# Single-residue replacements in a minibinder against a Chitinophagaceae response regulator

The target was a response regulator from Chitinophagaceae.

Target sequence: MPRNILYVEDNQDAIAFFSRVVNKLGDYNFVTREDGTSAISLLEEKKDFTPEMILLDINLPGMNGFEILQYVRSKTAYKHVPVIMFTSSDDNGDVRKSYEYGANAYLIKPDSLQSLKEVLQDTFNFWLKHNVA

Starting binder sequence: MTLAEKKERFKEAMGVVIGRYAGSQYMKSLVEMYNEMQKMNEEELLEFLDEKLENYEEMKEEILQ

In silico complex, binder last:
Amino acid sequence: MPRNILYVEDNQDAIAFFSRVVNKLGDYNFVTREDGTSAISLLEEKKDFTPEMILLDINLPGMNGFEILQYVRSKTAYKHVPVIMFTSSDDNGDVRKSYEYGANAYLIKPDSLQSLKEVLQDTFNFWLKHNVA
Amino acid sequence: MTLAEKKERFKEAMGVVIGRYAGSQYMKSLVEMYNEMQKMNEEELLEFLDEKLENYEEMKEEILQ
Repeated sequence: MPRNILYVEDNQDAIAFFSRVVNKLGDYNFVTREDGTSAISLLEEKKDFTPEMILLDINLPGMNGFEILQYVRSKTAYKHVPVIMFTSSDDNGDVRKSYEYGANAYLIKPDSLQSLKEVLQDTFNFWLKHNVA
Repeated sequence: MTLAEKKERFKEAMGVVIGRYAGSQYMKSLVEMYNEMQKMNEEELLEFLDEKLENYEEMKEEILQ
């Protein structure tokens, strides 16, 4: 059964690489949003898409990934949804802040499609395959 | 500490460790260990966590330094 993923990312190349890899993995539905406002609108609209995992870039226009993380964690409806920071930032301050704000994992974007496939497969296998526990 | 509390602390630590090592060759070992943990009954799980929890919390703390 396909598992629903929300990816919040404004960089079109990053979105394209993500889409290419995730479509090849199969068994996942995903929706992308390019800013915090549109991501929050999706989460509030109660439509047919309910995310089972949220991936957040930190560096977004306007509302950044930390602000979106804080929003998601403020909602009882998303209390148990894995929120994964997925970003090019390797700053230890960003890593610590992410976990402090309730992120479930922090992934630094790899620089090849093969590495991206391995990173996402491992992440999805852990968080979506075993999230019942 | 209760079993439920040990499980929650272990899951938190593993999330940090897995975020650090996703895509690496070490990741296969981590996933295999976690999969075996999911098959354990309560007595087995308590023994496993009594053995492993501290090590993975130390790894978490080192990553978050």

All structures and binding effects were computed rather than measured, and they may be mistaken.

## Trial 1: V31I

Following V31I, the complex showed essentially unchanged predicted binding. Val31, in the binder's second helix, had made no consistent contact with the target. Isoleucine, one carbon larger, reached the target's Asp122, and elsewhere the binder's Lys11 settled against the target's Trp127. These additions brought no clear benefit, and the starting design remained the incumbent, the best design so far.

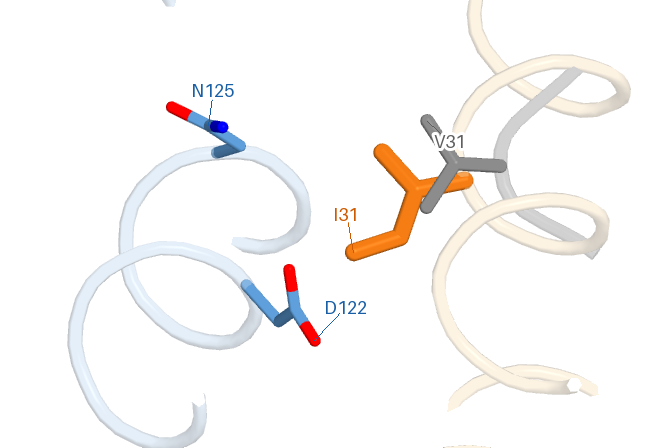
V31I beside the target's Asp122 and Asn125, with the old side chain in gray, the new one in orange and target residues in blue. The close-ups each come from a single predicted structure, whose polar contacts are dashed; only those that persist from model to model count as bonds in the text.

## Trial 2: G15I

For G15I, the computed verdict was a large loss. Gly15, in the binder's first helix, had lightly brushed the target's Tyr99, Asn104, Ala105 and Trp127. With isoleucine there, the binder could not be placed reliably on the target. Glycine lets a helix approach another surface very closely, and a branched side chain probably could not fit in the gap.

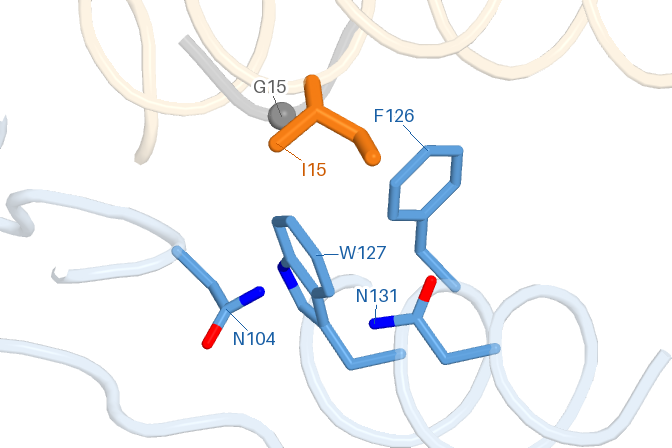
G15I with the target's Asn104, Phe126, Trp127 and Asn131.

## Trial 3: G15V

Predicted binding of the target deteriorated sharply after G15V. The glycine's light contacts again gave way to a complex with no dependable arrangement. Valine is smaller than isoleucine but also branches right next to the backbone, so its failure suggested that there was very little room above this part of the binder's first helix.

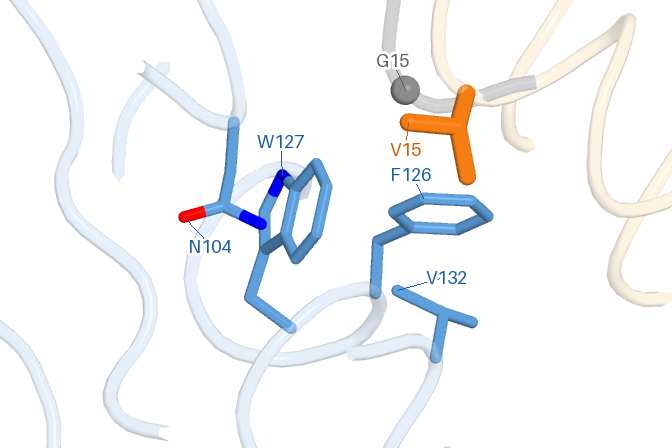
G15V with the target's Asn104, Phe126, Trp127 and Val132.

## Trial 4: Q38H

Q38H pushed predicted binding neither up nor down to any clear degree. Gln38, in the binder's second helix, had only grazed the target's His130, whereas the new histidine rested against it. Two imidazole rings can associate favorably, but this contact may have been too peripheral to matter. The starting design was kept.

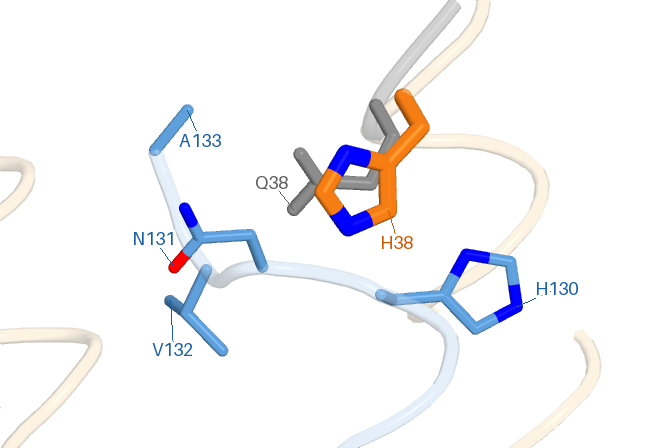
Q38H with the target's His130, Asn131, Val132 and Ala133.

## Trial 5: A22W

In terms of predicted binding, A22W was a step backward from the incumbent. Ala22, in the loop after the binder's first helix, had sat against the target's Val119, a pairing of small nonpolar side chains. The tryptophan variant yielded no trustworthy bound position. Its indole ring was probably too large for a space that had suited a methyl group.

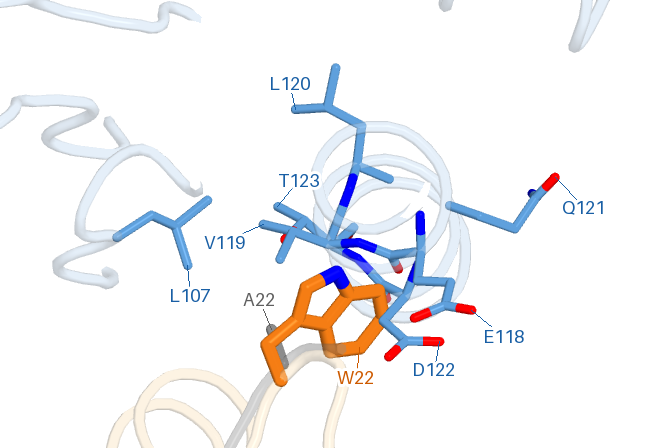
A22W, laid onto the earlier design's pose, with the target's Leu107 and the stretch from Glu118 to Thr123.

## Trial 6: Y56K

The predicted consequence of Y56K was greatly weakened binding. Tyr56, in the binder's third helix, had no regular contact with the target, yet lysine at this position left the placement of the binder uncertain. Interface contacts did not explain the result. One possibility was that the aromatic ring helped hold the binder's own helices together, a role that a flexible, charged side chain would fill poorly.

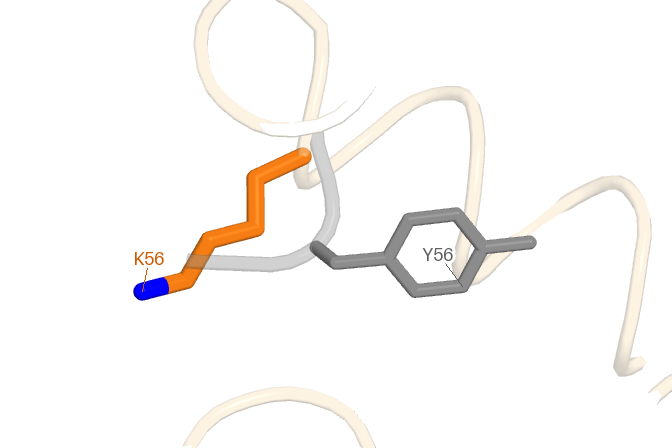
Y56K, laid onto the earlier design's pose, with no target residue close enough to be drawn.

## Trial 7: M27A

Following M27A, the complex showed greatly improved predicted binding. Met27, in the binder's second helix, had pressed against the target's Asp122, which the alanine only just reached. Elsewhere, the binder's Lys11 came to lie against the target's Phe126 and Trp127.

A long nonpolar side chain is a poor partner for a carboxylate, since it can displace water without offering a hydrogen bond in return. Shortening it may have relieved that cost and allowed the binder to seat more closely. The M27A design became the incumbent.

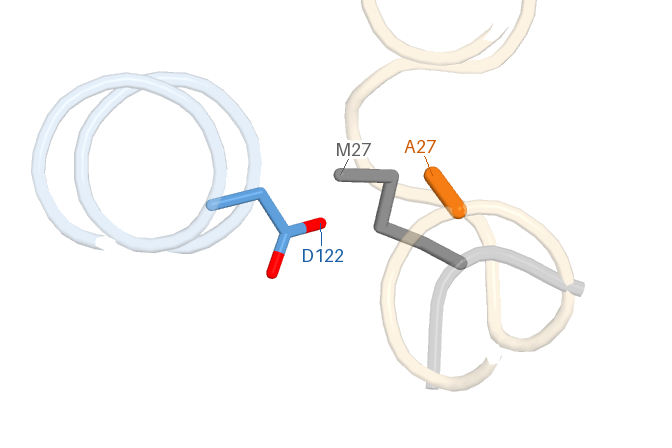
M27A beside the target's Asp122.

## Trial 8: G15W

The verdict on G15W was a large predicted loss. In the new incumbent, the binder's Gly15 lay in faint contact with the target's Asn104, Ala105, Phe126 and Trp127. Tryptophan might in principle have stacked with those aromatic rings, but no convincing complex emerged. Together with the isoleucine and valine results, this suggested that the glycine's value lay in taking up almost no space.

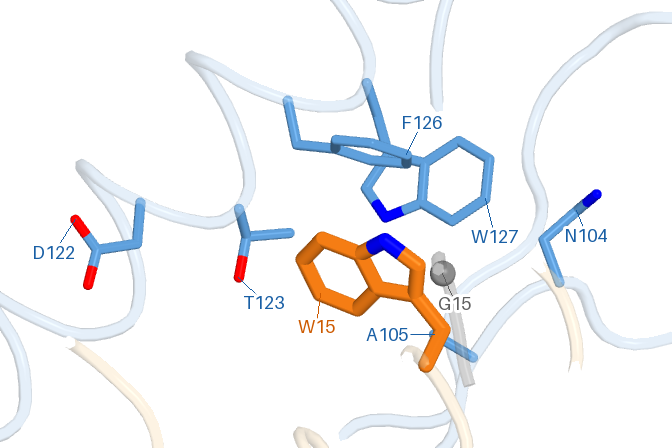
G15W with the target's Asn104, Ala105, Asp122, Thr123, Phe126 and Trp127.

## Trial 9: V31A

Computed binding of the target fell steeply after V31A. With alanine at position 27, the binder's Val31 rested against the target's Asp122 and Asn125, contacts it had lacked in the starting design. Alanine at position 31 kept no lasting contact with either. The valine therefore appeared to have become a useful support for the second helix, and the shortening that had helped one turn earlier did not carry over.

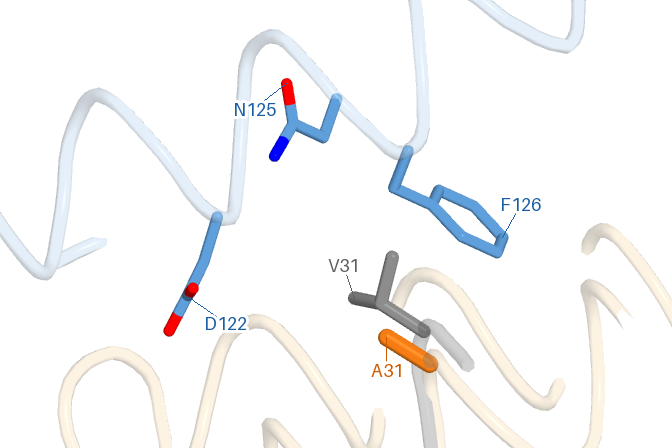
V31A with the target's Asp122, Asn125 and Phe126.

## Trial 10: A22V

A22V pushed predicted binding downward. The binder's Ala22 had contacted the target's Val119, and valine kept that contact while also reaching the target's Leu107. The added nonpolar contact looked chemically suitable, so the contacts alone did not account for the decline. As with tryptophan, the extra bulk may have crowded the site or strained the binder's loop.

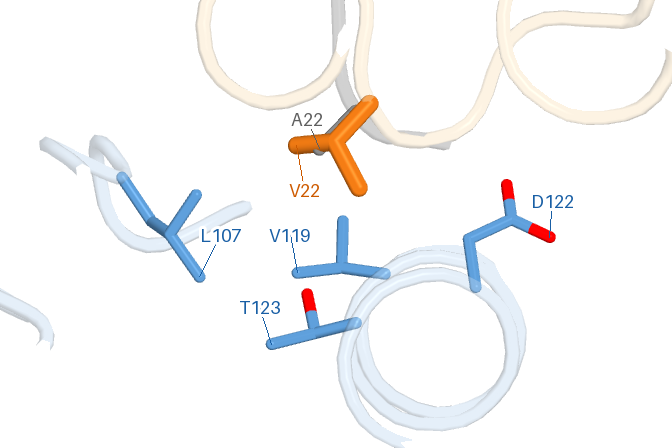
A22V with the target's Leu107, Val119, Asp122 and Thr123.

## Trial 11: R20I

For predicted binding, R20I was a long step backward from the incumbent. Arg20, in the binder's first helix, had made only marginal contact with the target's Tyr106, and isoleucine did the same. The contacts thus offered no explanation. The loss of a positive charge, or the lower helix propensity of isoleucine, could have contributed, but this trial did not distinguish between them.

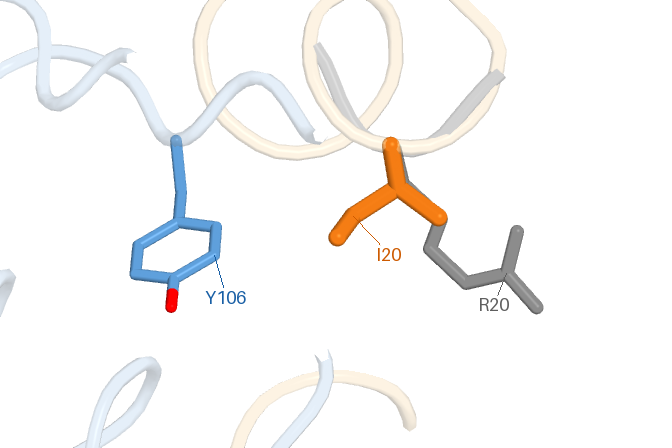
R20I beside the target's Tyr106.

## Trial 12: V31R

The expected consequence of V31R was much weaker binding. The binder's Val31 had fitted against the target's Asp122 and Asn125. Arginine formed a salt bridge with Asp122 but did not reproduce the valine's packing. Pairing opposite charges requires both groups to give up water, and here it apparently could not make up for the loss of a compact nonpolar side chain.

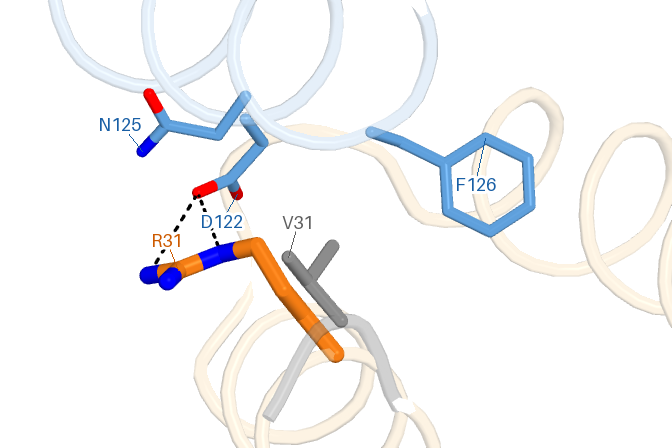
V31R with the target's Asp122, Asn125 and Phe126.

## Trial 13: K11W

Following K11W, the modelled complex showed impaired binding. Lys11, in the binder's first helix, had lain against the target's Phe126 and Trp127. Tryptophan retained both contacts and added one with the target's His130, so the decline did not reflect a lost partner. Lysine can lay its hydrocarbon chain along aromatic rings while keeping its charged tip in water or near a ring face. A rigid, neutral indole may have suited this site less well.

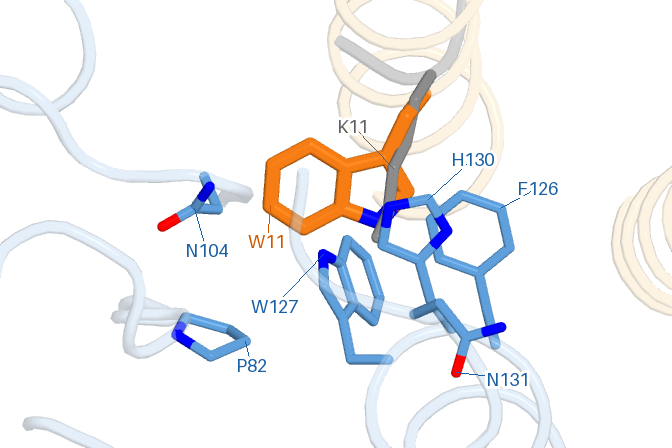
K11W with the target's Pro82, Asn104, Phe126, Trp127, His130 and Asn131.

## Trial 14: G19V

The verdict computed for G19V was a heavy loss. Gly19, one turn beyond Gly15 in the binder's first helix, had skimmed the target's strand residues Tyr106 and Leu107. Valine made fuller contact, with the target's Ala105, Leu107 and Thr123. It probably acted as a wedge, holding the helix away from its preferred position, which would make this a second site where the absence of a side chain was useful.

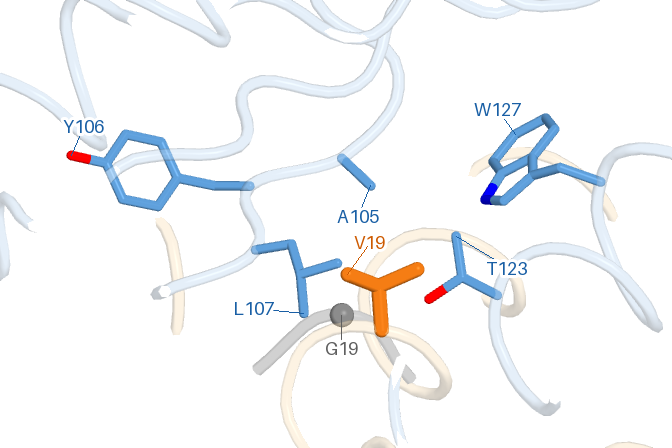
G19V with the target's Ala105, Tyr106, Leu107, Thr123 and Trp127.

## Trial 15: K11M

Predicted binding of the target deteriorated after K11M. Where the binder's Lys11 had rested on the target's Phe126 and Trp127, methionine kept only a slight touch with Phe126. Methionine is also long and flexible, but it is uncharged. Because tryptophan had fared poorly even with both contacts intact, the two results pointed toward a role for the lysine's charge, without proving one.

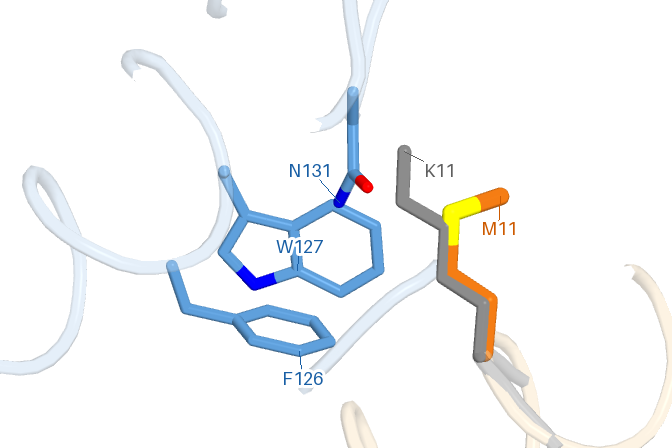
K11M with the target's Phe126, Trp127 and Asn131.

## Trial 16: V31I

V31I, now made in the M27A design, pushed predicted binding upward. The binder's Val31 had contacted the target's Asp122 and Asn125, while isoleucine packed against Asp122 alone. Elsewhere, the binder's Lys28 gained a salt bridge with the target's Glu118.

The same replacement had been neutral in the first trial, when Met27 stood one helical turn away, so its effect depended on that neighbor. Removing the methionine may have left room for isoleucine to adjust the second helix and bring Lys28 toward the target's acidic residues. M27A+V31I became the incumbent.

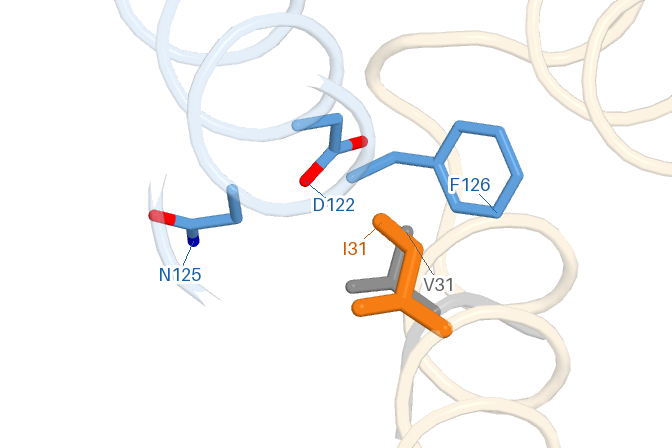
V31I with the target's Asp122, Asn125 and Phe126.

## Trial 17: A27E

In terms of modelled binding, A27E was a major step backward from the incumbent. The binder's Ala27 had sat at the edge of contact with the target's Asp122, and the glutamate variant had no well-defined bound pose. Glutamate restored much of the bulk removed with methionine and would have brought a negative charge near the target's Glu118 and Asp122. Crowding and repulsion were both plausible causes.

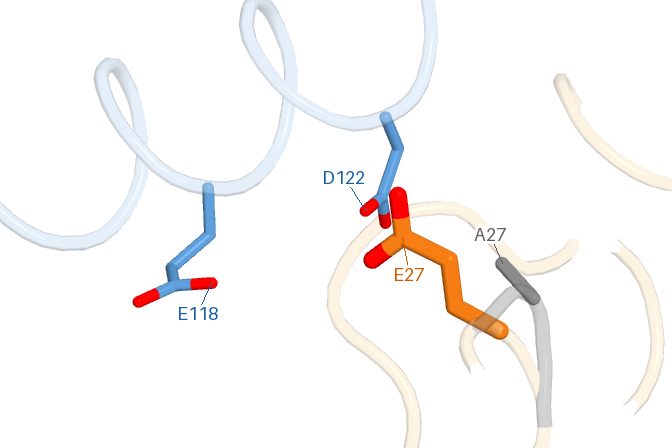
A27E, laid onto the earlier design's pose, with the target's Glu118 and Asp122.

## Trial 18: I31L

The predicted consequence of I31L was weakened binding. The binder's Ile31 had lain against the target's Asp122, and leucine extended this contact to the target's Asn125 and Phe126. The two residues are isomers, but leucine branches one carbon farther from the backbone. The decline despite broader contact suggested that shape mattered here, with branching close to the backbone positioning the helix better.

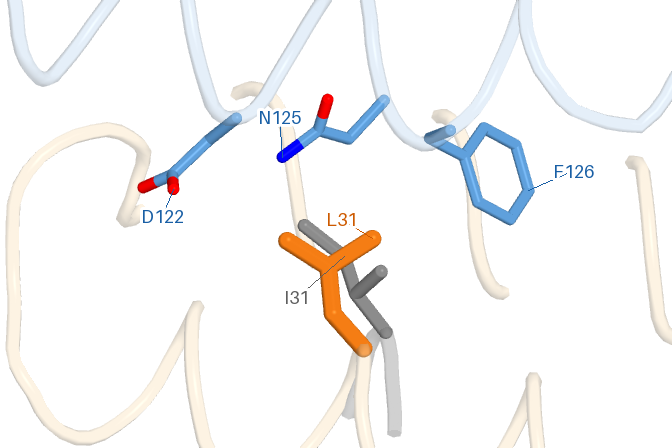
I31L with the target's Asp122, Asn125 and Phe126.

## The resulting design

The best design overall carried M27A+V31I and no other replacement. Its predicted binding was far better than that of the starting design, and its interface was modelled with confidence.

Final binder sequence: MTLAEKKERFKEAMGVVIGRYAGSQYAKSLIEMYNEMQKMNEEELLEFLDEKLENYEEMKEEILQ

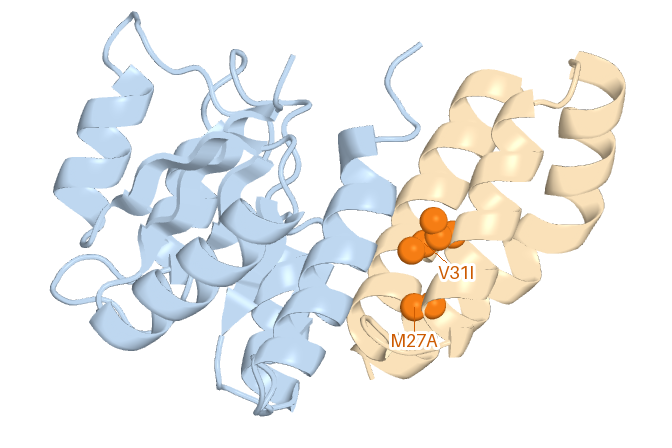
The whole final complex, with the target in pale blue, the binder in pale orange and the side chains that differ from the start as orange spheres.

## What the predictions favored for this target

The modelled interface centered on the target's Phe126 and Asp122. The binder's Met14, Ile18 and Tyr34 supplied nonpolar and aromatic surface around Phe126, with Tyr34 also meeting the target's His130. The binder's Val16 and Leu64 lay against the target's Tyr99, and its Gly23 and Gln65 made backbone hydrogen bonds to the target's Asp122 and Arg96, respectively. These binder positions were never varied, so their importance was inferred from the structure alone. Against the target's Phe126 and Trp127, the predictions preferred lysine at binder position 11 to tryptophan or methionine.

Near the target's Asp122, they favored a small, uncharged side chain at binder position 27, combined with a nonpolar one branched near the backbone at position 31, ideally isoleucine. In that arrangement, the binder's Lys28 formed salt bridges with the target's Glu118 and Asp122. Methionine and glutamate were disfavored at position 27, as were alanine, arginine and leucine at position 31.

Along the binder's first helix and the following loop, the predictions favored keeping side chains minimal at the closest points: glycine at positions 15 and 19, and alanine at position 22 against the target's Val119. They also favored retaining the binder's Arg20 and Tyr56, despite little or no target contact. Above all, they argued against adding bulk at those close approaches, where every enlargement tried lowered predicted binding, even when it created new contacts.